# A Nanobody Against a HAD Family Hydrolase

The site on this HAD family hydrolase posed a problem of mixed chemistry. A tryptophan, prolines and small residues offered surface for close packing, but they lay among charged and polar side chains that are costly to strip of water. A binder had to cover the former while accommodating the latter.

The target sequence was: MTYKTVLFDMDGTLLDSLSDMHDAVNHILAENGWEARSREEIRAFVGNGARKLMERAIPETLAPQRFEAVLADYKDWYQAHNCVKTQPYPGISHVLAELEARGVKTAVVSNKPEATTKALAARFFPGMLALGQREGVEPKPSPALVTQALAELGADAAEAVYVGDSEVDVATAWNAGLPMIGVSWGFRGREGLAEAGAEVIVDTAGELLERLLEA

The starting binder, a 124-residue nanobody, was: EVQLVESGGGLVRAGGSLRLSCAASLRPSDDRYIYLGWFRQDPGKEREFVAAIRWDGDSTSYPDSVKGRFTISKDNARNAVYLQMNNLKPEDTAVYYCAVWIFPVKTGDYTQYWGQGTQVTVSS

Predicted structure:
């Protein structure tokens, strides 16, 4: 079966964004006198949105008002510094160009705040529909963002596939009733994806393209 | 904490069938997505996903290697999940593990629990 629509996670799938998030979290931690987190710790903390990332990164429980101020500082800083080191993974631009040439519809669905998601998509993938976290829409693993993306694309779920790099992506695809392709170059790796129940795992963008174009 | 107990493994000839059962100590909850399912593993190899079913729904998932041959089902009243395995092949030989995936809606802390496993051996 040839897919006519591909939905992508952004962080760890299309964009190698960990370094900028790592720098932003540690900037905020330093401003508050807290010890830096390792790259590996931040990699484990991402995937459930900025609030959860900061809840995991901060070494103590804060009063709610102070937590909200720290979270706002992180969001402001990261919004200004989201593209210092961030780039697409090798081969991703080619995958997207080949899909476009074949008339395959594509969109980004991410738990990253929507303004940032759309800005990064406009920079690296101009013209691609991008949906992110916003008030009134339940985040992944809820299928809400996937359902909205399919509707805006005018796409049939029966001809769509979901591509992501984490357990949240596996659950999102299950909740949306879509097949899922896991990419091992992202935040959880091949082992993490296999343990989460990913049916198909690819190691390179070339392999991803082959799987997306299979009849 | 979730406890998982598998049963139903054994020796079977190629082309035969087996039915695995998993008893799960689950509690209903509105604040999480819960899936039950099966993995399998040969010694020295990575665990392979086999099947999953949504506990509070009917959605199922299978890899191509077992699609059409294996069927997962559940009995919520008995807190049990079953794997019907038909047209078995020697390549299906493995230890089969029952698993639970728990995705809390609000906290986001993913948790996974595993059973001790049951051996399935498919002879030529």

All structures and changes in binding described here were predicted, not measured. Numbering runs sequentially along each chain rather than following an antibody scheme.

In the starting model, binder residues from all three complementarity-determining regions (CDRs) and the framework gathered around target Trp174. CDR1 and CDR2 also reached target Asn175, while binder Asp109 in CDR3 formed salt bridges with target Lys52 and Arg56. In each round, a script made one substitution in the baseline, meaning the best design up to that point.

## 1. Arg54Lys

Checked in silico, Arg54Lys in CDR2 looked like a downgrade. Binder Arg54 had hydrogen-bonded to target Asn175, and the lysine variant could not be placed reliably on the target. Lysine keeps the positive charge but lacks arginine's flat guanidinium group, so shape or reach may have mattered more than charge. The baseline was kept.

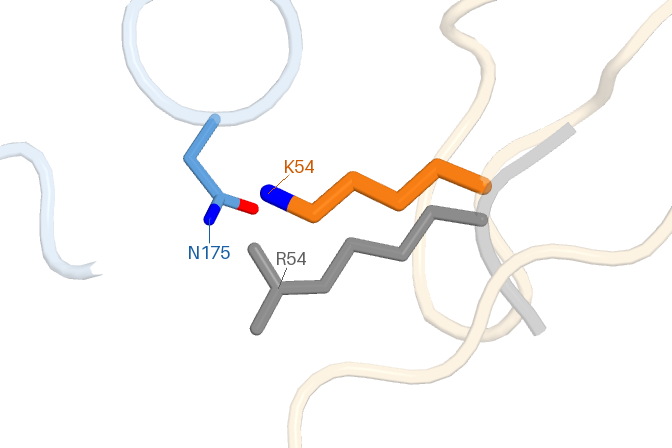
Arg54Lys beside target Asn175, with the old side chain in gray, the new one in orange and target residues in blue. Throughout, dashed lines are the polar contacts of just the one model drawn; the description keeps to bonds found in a majority of the models.

## 2. Tyr35Lys

Tyr35Lys in CDR1 was examined next, and it greatly diminished predicted binding. The binder's tyrosine had rested against target Trp174 and hydrogen-bonded to Asn175. No dependable binding arrangement emerged with lysine. A long, charged side chain may have been hard to accommodate in this sheltered spot, and the tyrosine stayed.

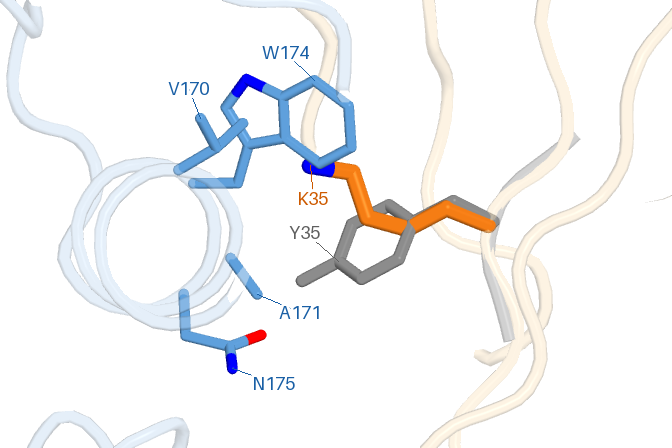
Tyr35Lys laid onto the earlier pose, with target Val170, Ala171, Trp174 and Asn175.

## 3. Gln112Ile

With Gln112Ile in CDR3, the modelled interface was likely worse than the baseline's. Binder Gln112 had made a hydrogen bond to the backbone of target Glu195, which isoleucine's hydrocarbon side chain cannot do. That loss was a plausible cause, although the variant's position on the target was uncertain. Glutamine was retained.

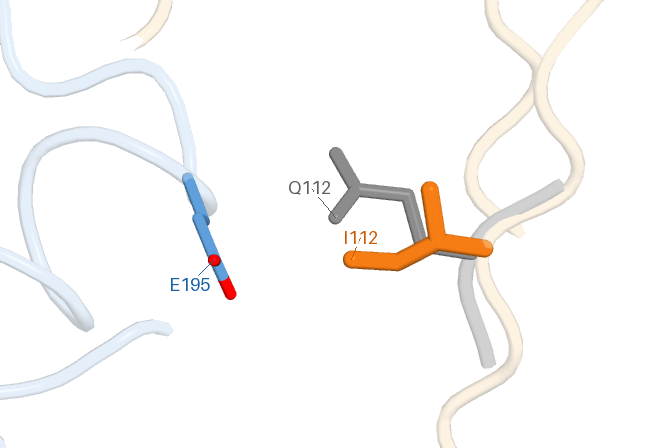
Gln112Ile laid onto the earlier pose, beside target Glu195.

## 4. Thr107Asp

The CDR3 variant Thr107Asp had higher predicted affinity than the baseline. Both threonine and aspartate only grazed target Lys52, but the backbones of neighboring binder residues Lys106 and Gly108 gained hydrogen bonds to that lysine. Aspartate may have favored a loop shape that presented those backbone groups, and its negative charge probably suited the positive patch. This variant became the baseline.

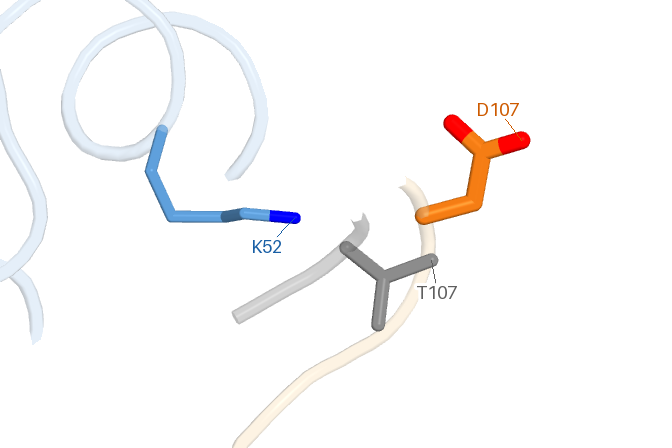
Thr107Asp near target Lys52.

## 5. Arg54Tyr

In silico, Arg54Tyr looked like a large step backward. In this baseline, binder Arg54 only brushed target Asn175, so its contacts did little to explain the size of the drop. The variant had no trustworthy pose, and a rigid ring may simply have fitted poorly where a flexible chain had been. Arginine stayed.

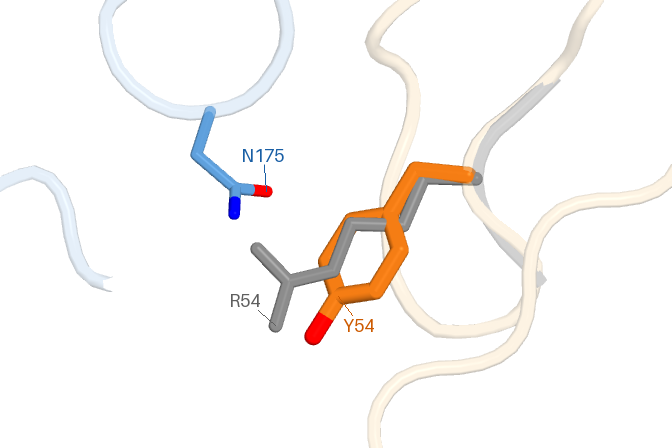
Arg54Tyr laid onto the earlier pose, beside target Asn175.

## 6. Tyr33Val

Tyr33Val in CDR1 sharply weakened binding in the prediction. The binder's tyrosine had lain across target Pro141, Ser142 and Asn175, spanning a loop and a helix. Aromatic faces pack well against proline rings, and the short, branched valine probably could not cover the same ground. Its placement was unresolved, and the substitution was dropped.

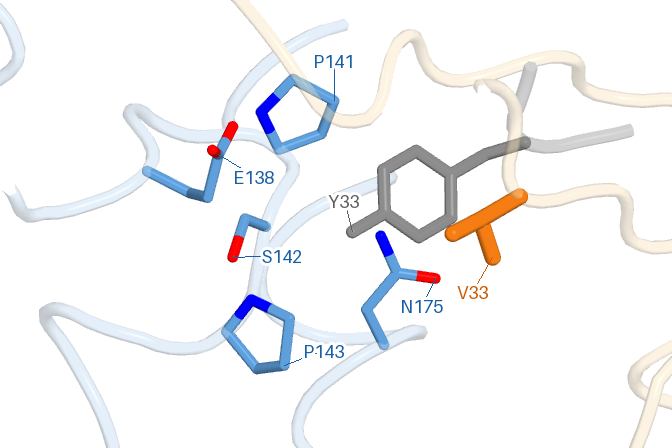
Tyr33Val with target Glu138, Pro141, Ser142, Pro143 and Asn175.

## 7. Tyr35Pro

The computed interface for Tyr35Pro was likely far poorer than the baseline's. No convincing complex replaced the one in which binder Tyr35 met target Trp174 and Asn175. Proline restricts the backbone and lacks an amide hydrogen, so it may have distorted the binder where CDR1 joins the framework. The baseline stood.

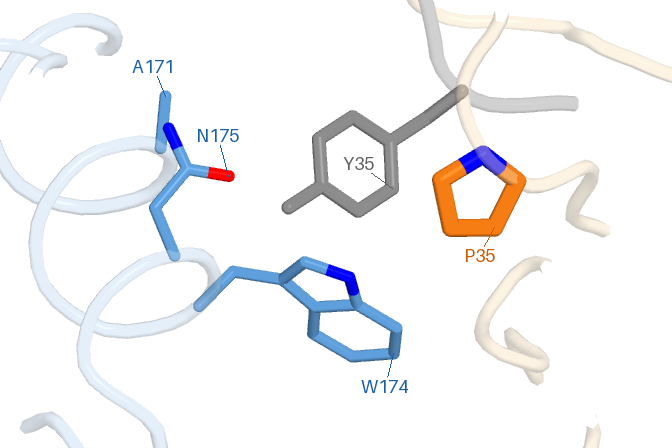
Tyr35Pro with target Ala171, Trp174 and Asn175.

## 8. Tyr110Phe

For Tyr110Phe in CDR3, predicted affinity was much lower. Binder Tyr110 had packed against target Glu167, and the variant could not be positioned with confidence. Only a hydroxyl had been removed, and that group had shown no hydrogen bond to the target, so the contacts left the drop unexplained. Tyrosine was kept.

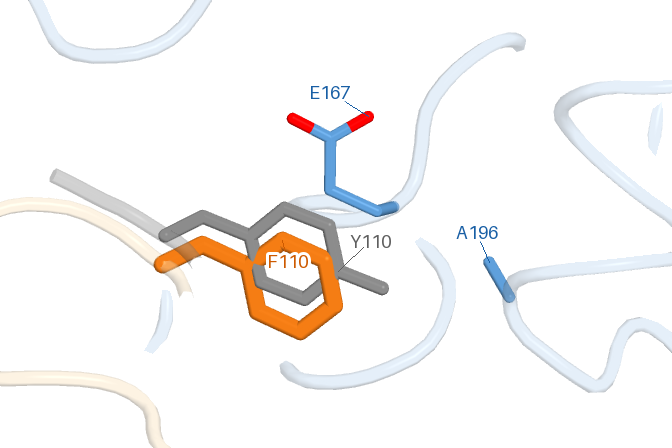
Tyr110Phe with target Glu167 and Ala196.

## 9. Tyr33Thr

Checked computationally, Tyr33Thr looked like a severe downgrade, with no reliable pose. Threonine resembles valine in shape but carries a hydroxyl, as tyrosine does. Since this did not help, the broad ring covering target Pro141, Ser142 and Asn175 seemed to be the useful part of binder Tyr33. The baseline was unchanged.

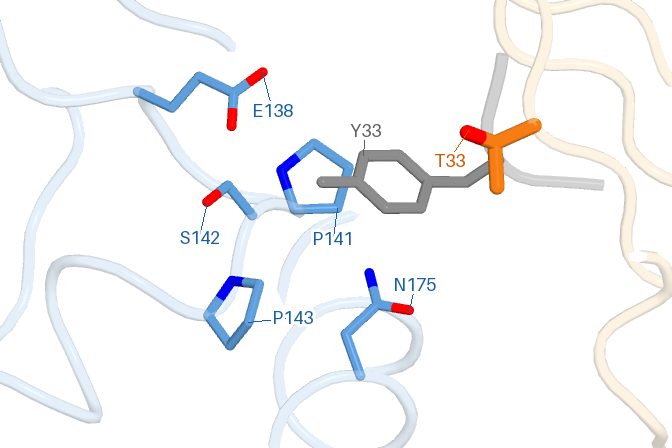
Tyr33Thr laid onto the earlier pose, with target Glu138, Pro141, Ser142, Pro143 and Asn175.

## 10. Tyr35Arg

When Tyr35Arg was examined, modelled binding fell steeply and no clear pose was found. Arginine can stack on tryptophan and donate hydrogen bonds, so in principle it could have served both target Trp174 and Asn175. As with lysine, length and positive charge appeared ill suited to this binder position. The substitution was discarded.

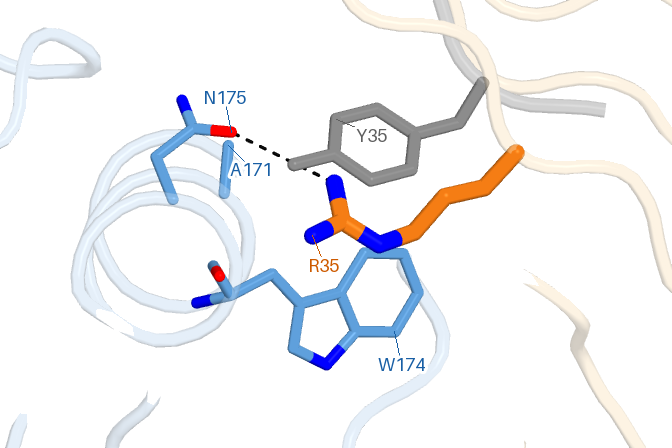
Tyr35Arg with target Ala171, Trp174 and Asn175.

## 11. Phe103Val

Phe103Val in CDR3 gave a predicted interface well below the baseline's. The binder's phenylalanine had nestled against target Pro141, Glu167 and Ala171. Valine is also hydrophobic, but it was probably too small to fill that space, though the model was too uncertain to show this. Phenylalanine remained.

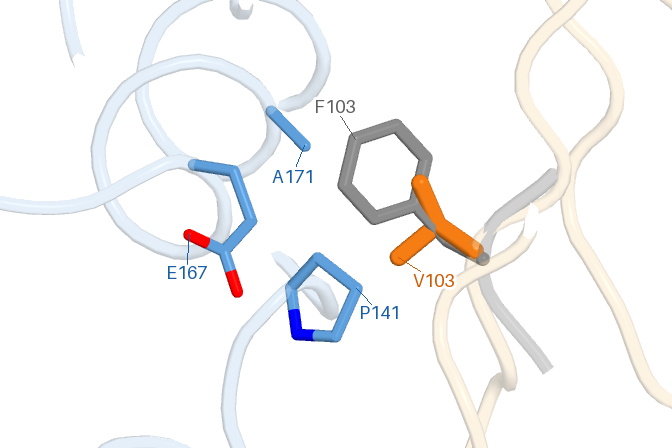
Phe103Val laid onto the earlier pose, with target Pro141, Glu167 and Ala171.

## 12. Ser59Phe

The CDR2 variant Ser59Phe had much higher predicted affinity. Serine had scarcely reached target Trp174, whereas phenylalanine packed against both Trp174 and Gly177. Glycine has no side chain and lets a ring approach the backbone closely, so the gain probably came from covering this underused surface.

The surrounding contacts also shifted. Binder Tyr35 gained hydrogen bonds to the backbone of target Trp174 and Asn175, and binder Ser61 settled against target Glu199 while losing its hydrogen bond to Trp174. Binder Phe39 and Phe103 lost their packing on target Gly197 and Glu167, respectively. The variant became the baseline.

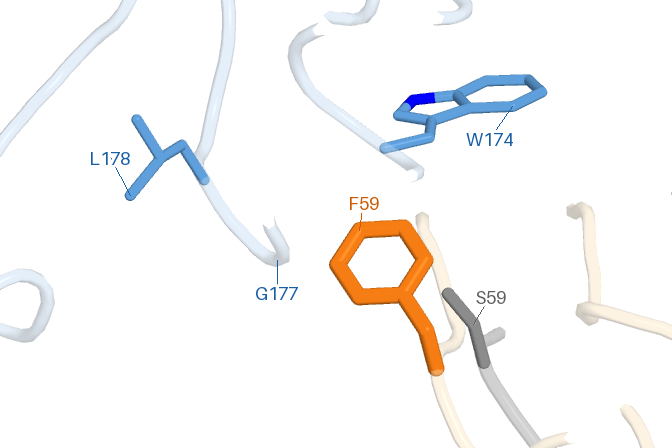
Ser59Phe with target Trp174, Gly177 and Leu178.

## 13. Tyr110Phe

Checked in silico on the new baseline, Tyr110Phe looked like a wash. Phenylalanine lay against target Glu167 as tyrosine had, although binder Trp101 lost its packing on target Ala196. The contrast with round 8 suggested that the hydroxyl was not essential, and that a substitution's predicted effect could depend on the rest of the design. Tyrosine stayed.

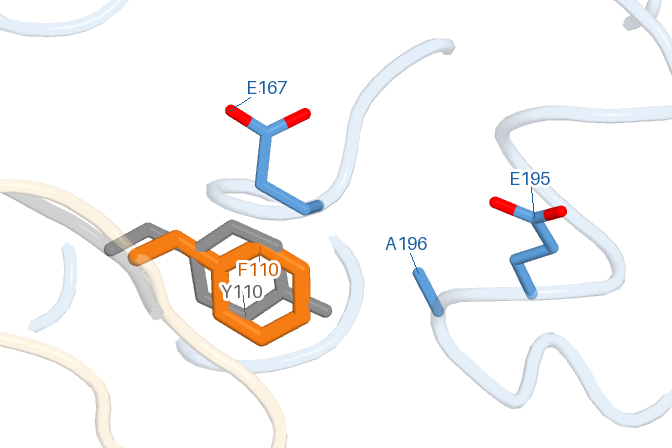
Tyr110Phe with target Glu167, Glu195 and Ala196.

## 14. Tyr35Ser

Tyr35Ser enhanced predicted binding. The binder's serine still touched target Trp174 but gave up all of tyrosine's hydrogen bonds to Trp174 and Asn175. Meanwhile, binder Arg54 came to pack on both of those residues and binder Phe59 reached target Leu178, although binder Ser61 no longer packed on target Glu199.

A small residue may have left room for CDR2 to settle closer. This suggested that lysine, arginine and proline had fared badly through their own bulk, charge or backbone effects rather than through lost hydrogen bonds, though they were tested on earlier baselines. The serine was carried forward.

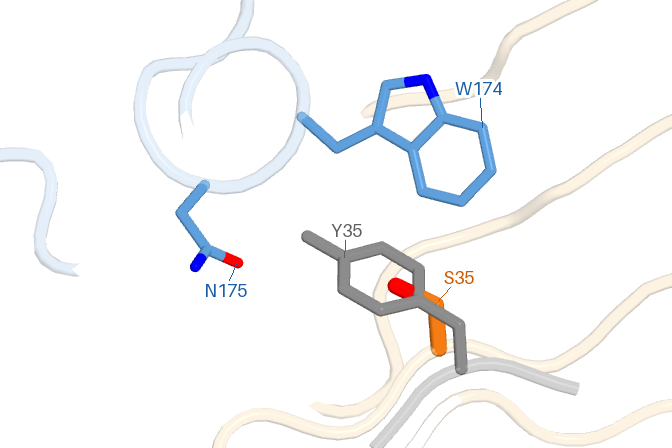
Tyr35Ser with target Trp174 and Asn175.

## 15. Ser61Asn

With Ser61Asn in CDR2, the modelled interface was likely far worse. Serine had packed on target Trp174 and hydrogen-bonded to Glu199. Asparagine kept that bond and leaned against Glu199, but it left Trp174, and binder Arg54 lost its packing there too. The larger side chain seemed to loosen the fit around the tryptophan, so serine was retained.

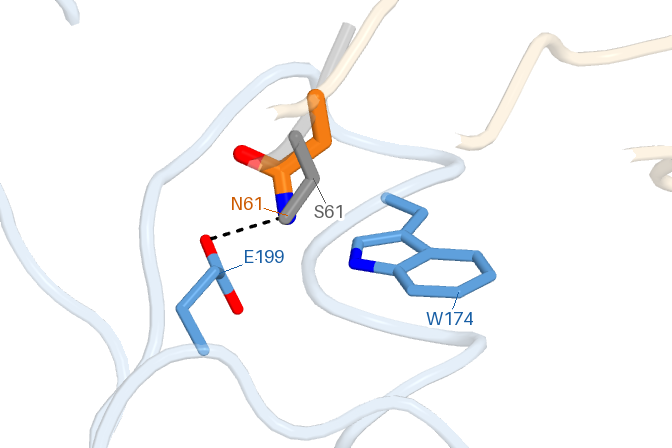
Ser61Asn with target Trp174 and Glu199.

## 16. Phe59Met

The variant Phe59Met had far lower computed affinity and no dependable pose. Binder Phe59 had covered target Trp174, Gly177 and Leu178. Methionine is hydrophobic and similar in volume, but it is flexible and has no flat face, which suggested that this patch favored a ring. The baseline held.

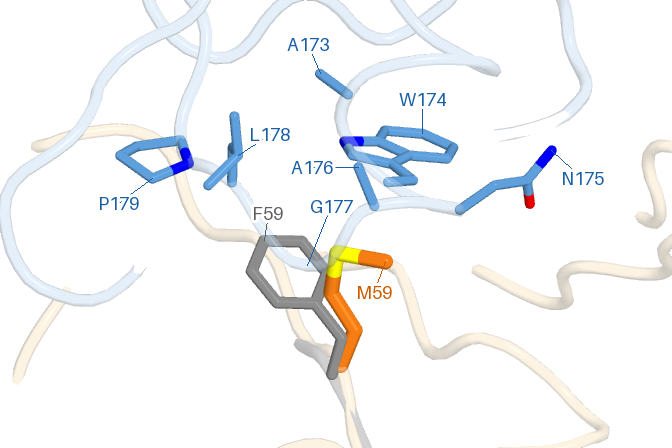
Phe59Met laid onto the earlier pose, with the target stretch from Ala173 to Pro179.

## 17. Tyr110Glu

In silico, Tyr110Glu looked like a major downgrade, and the variant's placement was unclear. The substitution removed the binder ring that had rested on target Glu167 and put a negative charge near that acidic residue. Repulsion and lost packing were both plausible causes, and the tyrosine was kept.

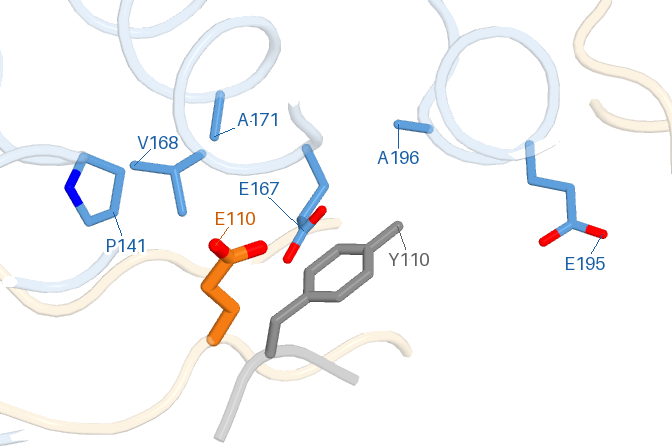
Tyr110Glu with target Pro141, Glu167, Val168, Ala171, Glu195 and Ala196.

## 18. Tyr33Glu

Tyr33Glu greatly reduced predicted binding and left no credible pose. In this baseline, binder Tyr33 covered target Pro143 as well as Pro141, Ser142 and Asn175. Like valine and threonine, glutamate lacked a ring for this proline-rich surface, and its charge may have been a further burden. It was not adopted.

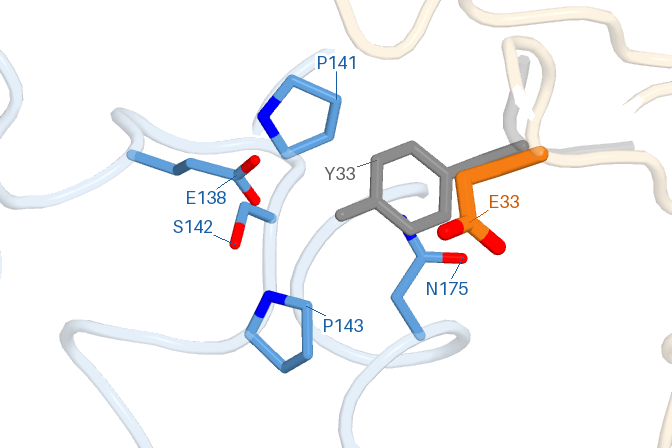
Tyr33Glu with target Glu138, Pro141, Ser142, Pro143 and Asn175.

## The resulting design

The best design was the baseline from round 14, carrying Tyr35Ser, Ser59Phe and Thr107Asp. It was predicted to bind far better than the start, and its interface was modelled with confidence.

Its sequence was: EVQLVESGGGLVRAGGSLRLSCAASLRPSDDRYISLGWFRQDPGKEREFVAAIRWDGDFTSYPDSVKGRFTISKDNARNAVYLQMNNLKPEDTAVYYCAVWIFPVKDGDYTQYWGQGTQVTVSS

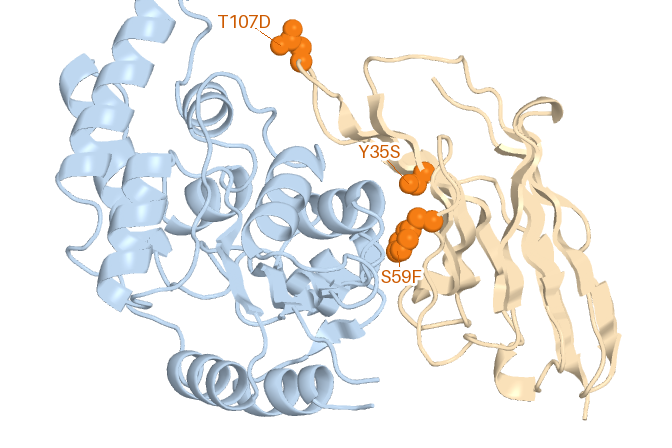
The final complex, with the target in pale blue, the binder in pale orange and side chains that differ from the start as orange spheres.

## What this target wants from a binder

The predictions favored a close fit around target Trp174, supplied by binder Ser35, Phe49, Ala52, Arg54, Phe59, Ser61 and Trp101. Within this cluster, they favored small serines at 35 and 61, arginine at 54 beside target Asn175, and an aromatic ring at 59 over target Gly177 and Leu178.

Rings were also favored at binder position 33, over the target loop from Pro141 to Pro143, and at 103, against target Pro141, Glu167, Val168 and Ala171. At 110, beside target Glu167, tyrosine was the safer choice, as phenylalanine matched it in only one background.

At the edges, the predictions favored aspartate at binder position 107, near the salt bridges from binder Asp109 to target Lys52 and Arg56, and glutamine at 112 for the backbone of target Glu195. The final model also paired binder Asp64 with target Arg211 and left binder Glu46 close to the like-charged target Glu191, but neither position was varied.

The predictions argued against non-aromatic residues at binder positions 33, 59, 103 and 110, long positive side chains or proline at 35, lysine or tyrosine at 54, asparagine at 61 and isoleucine at 112. Around target Trp174, they favored snug packing even at the cost of hydrogen bonds.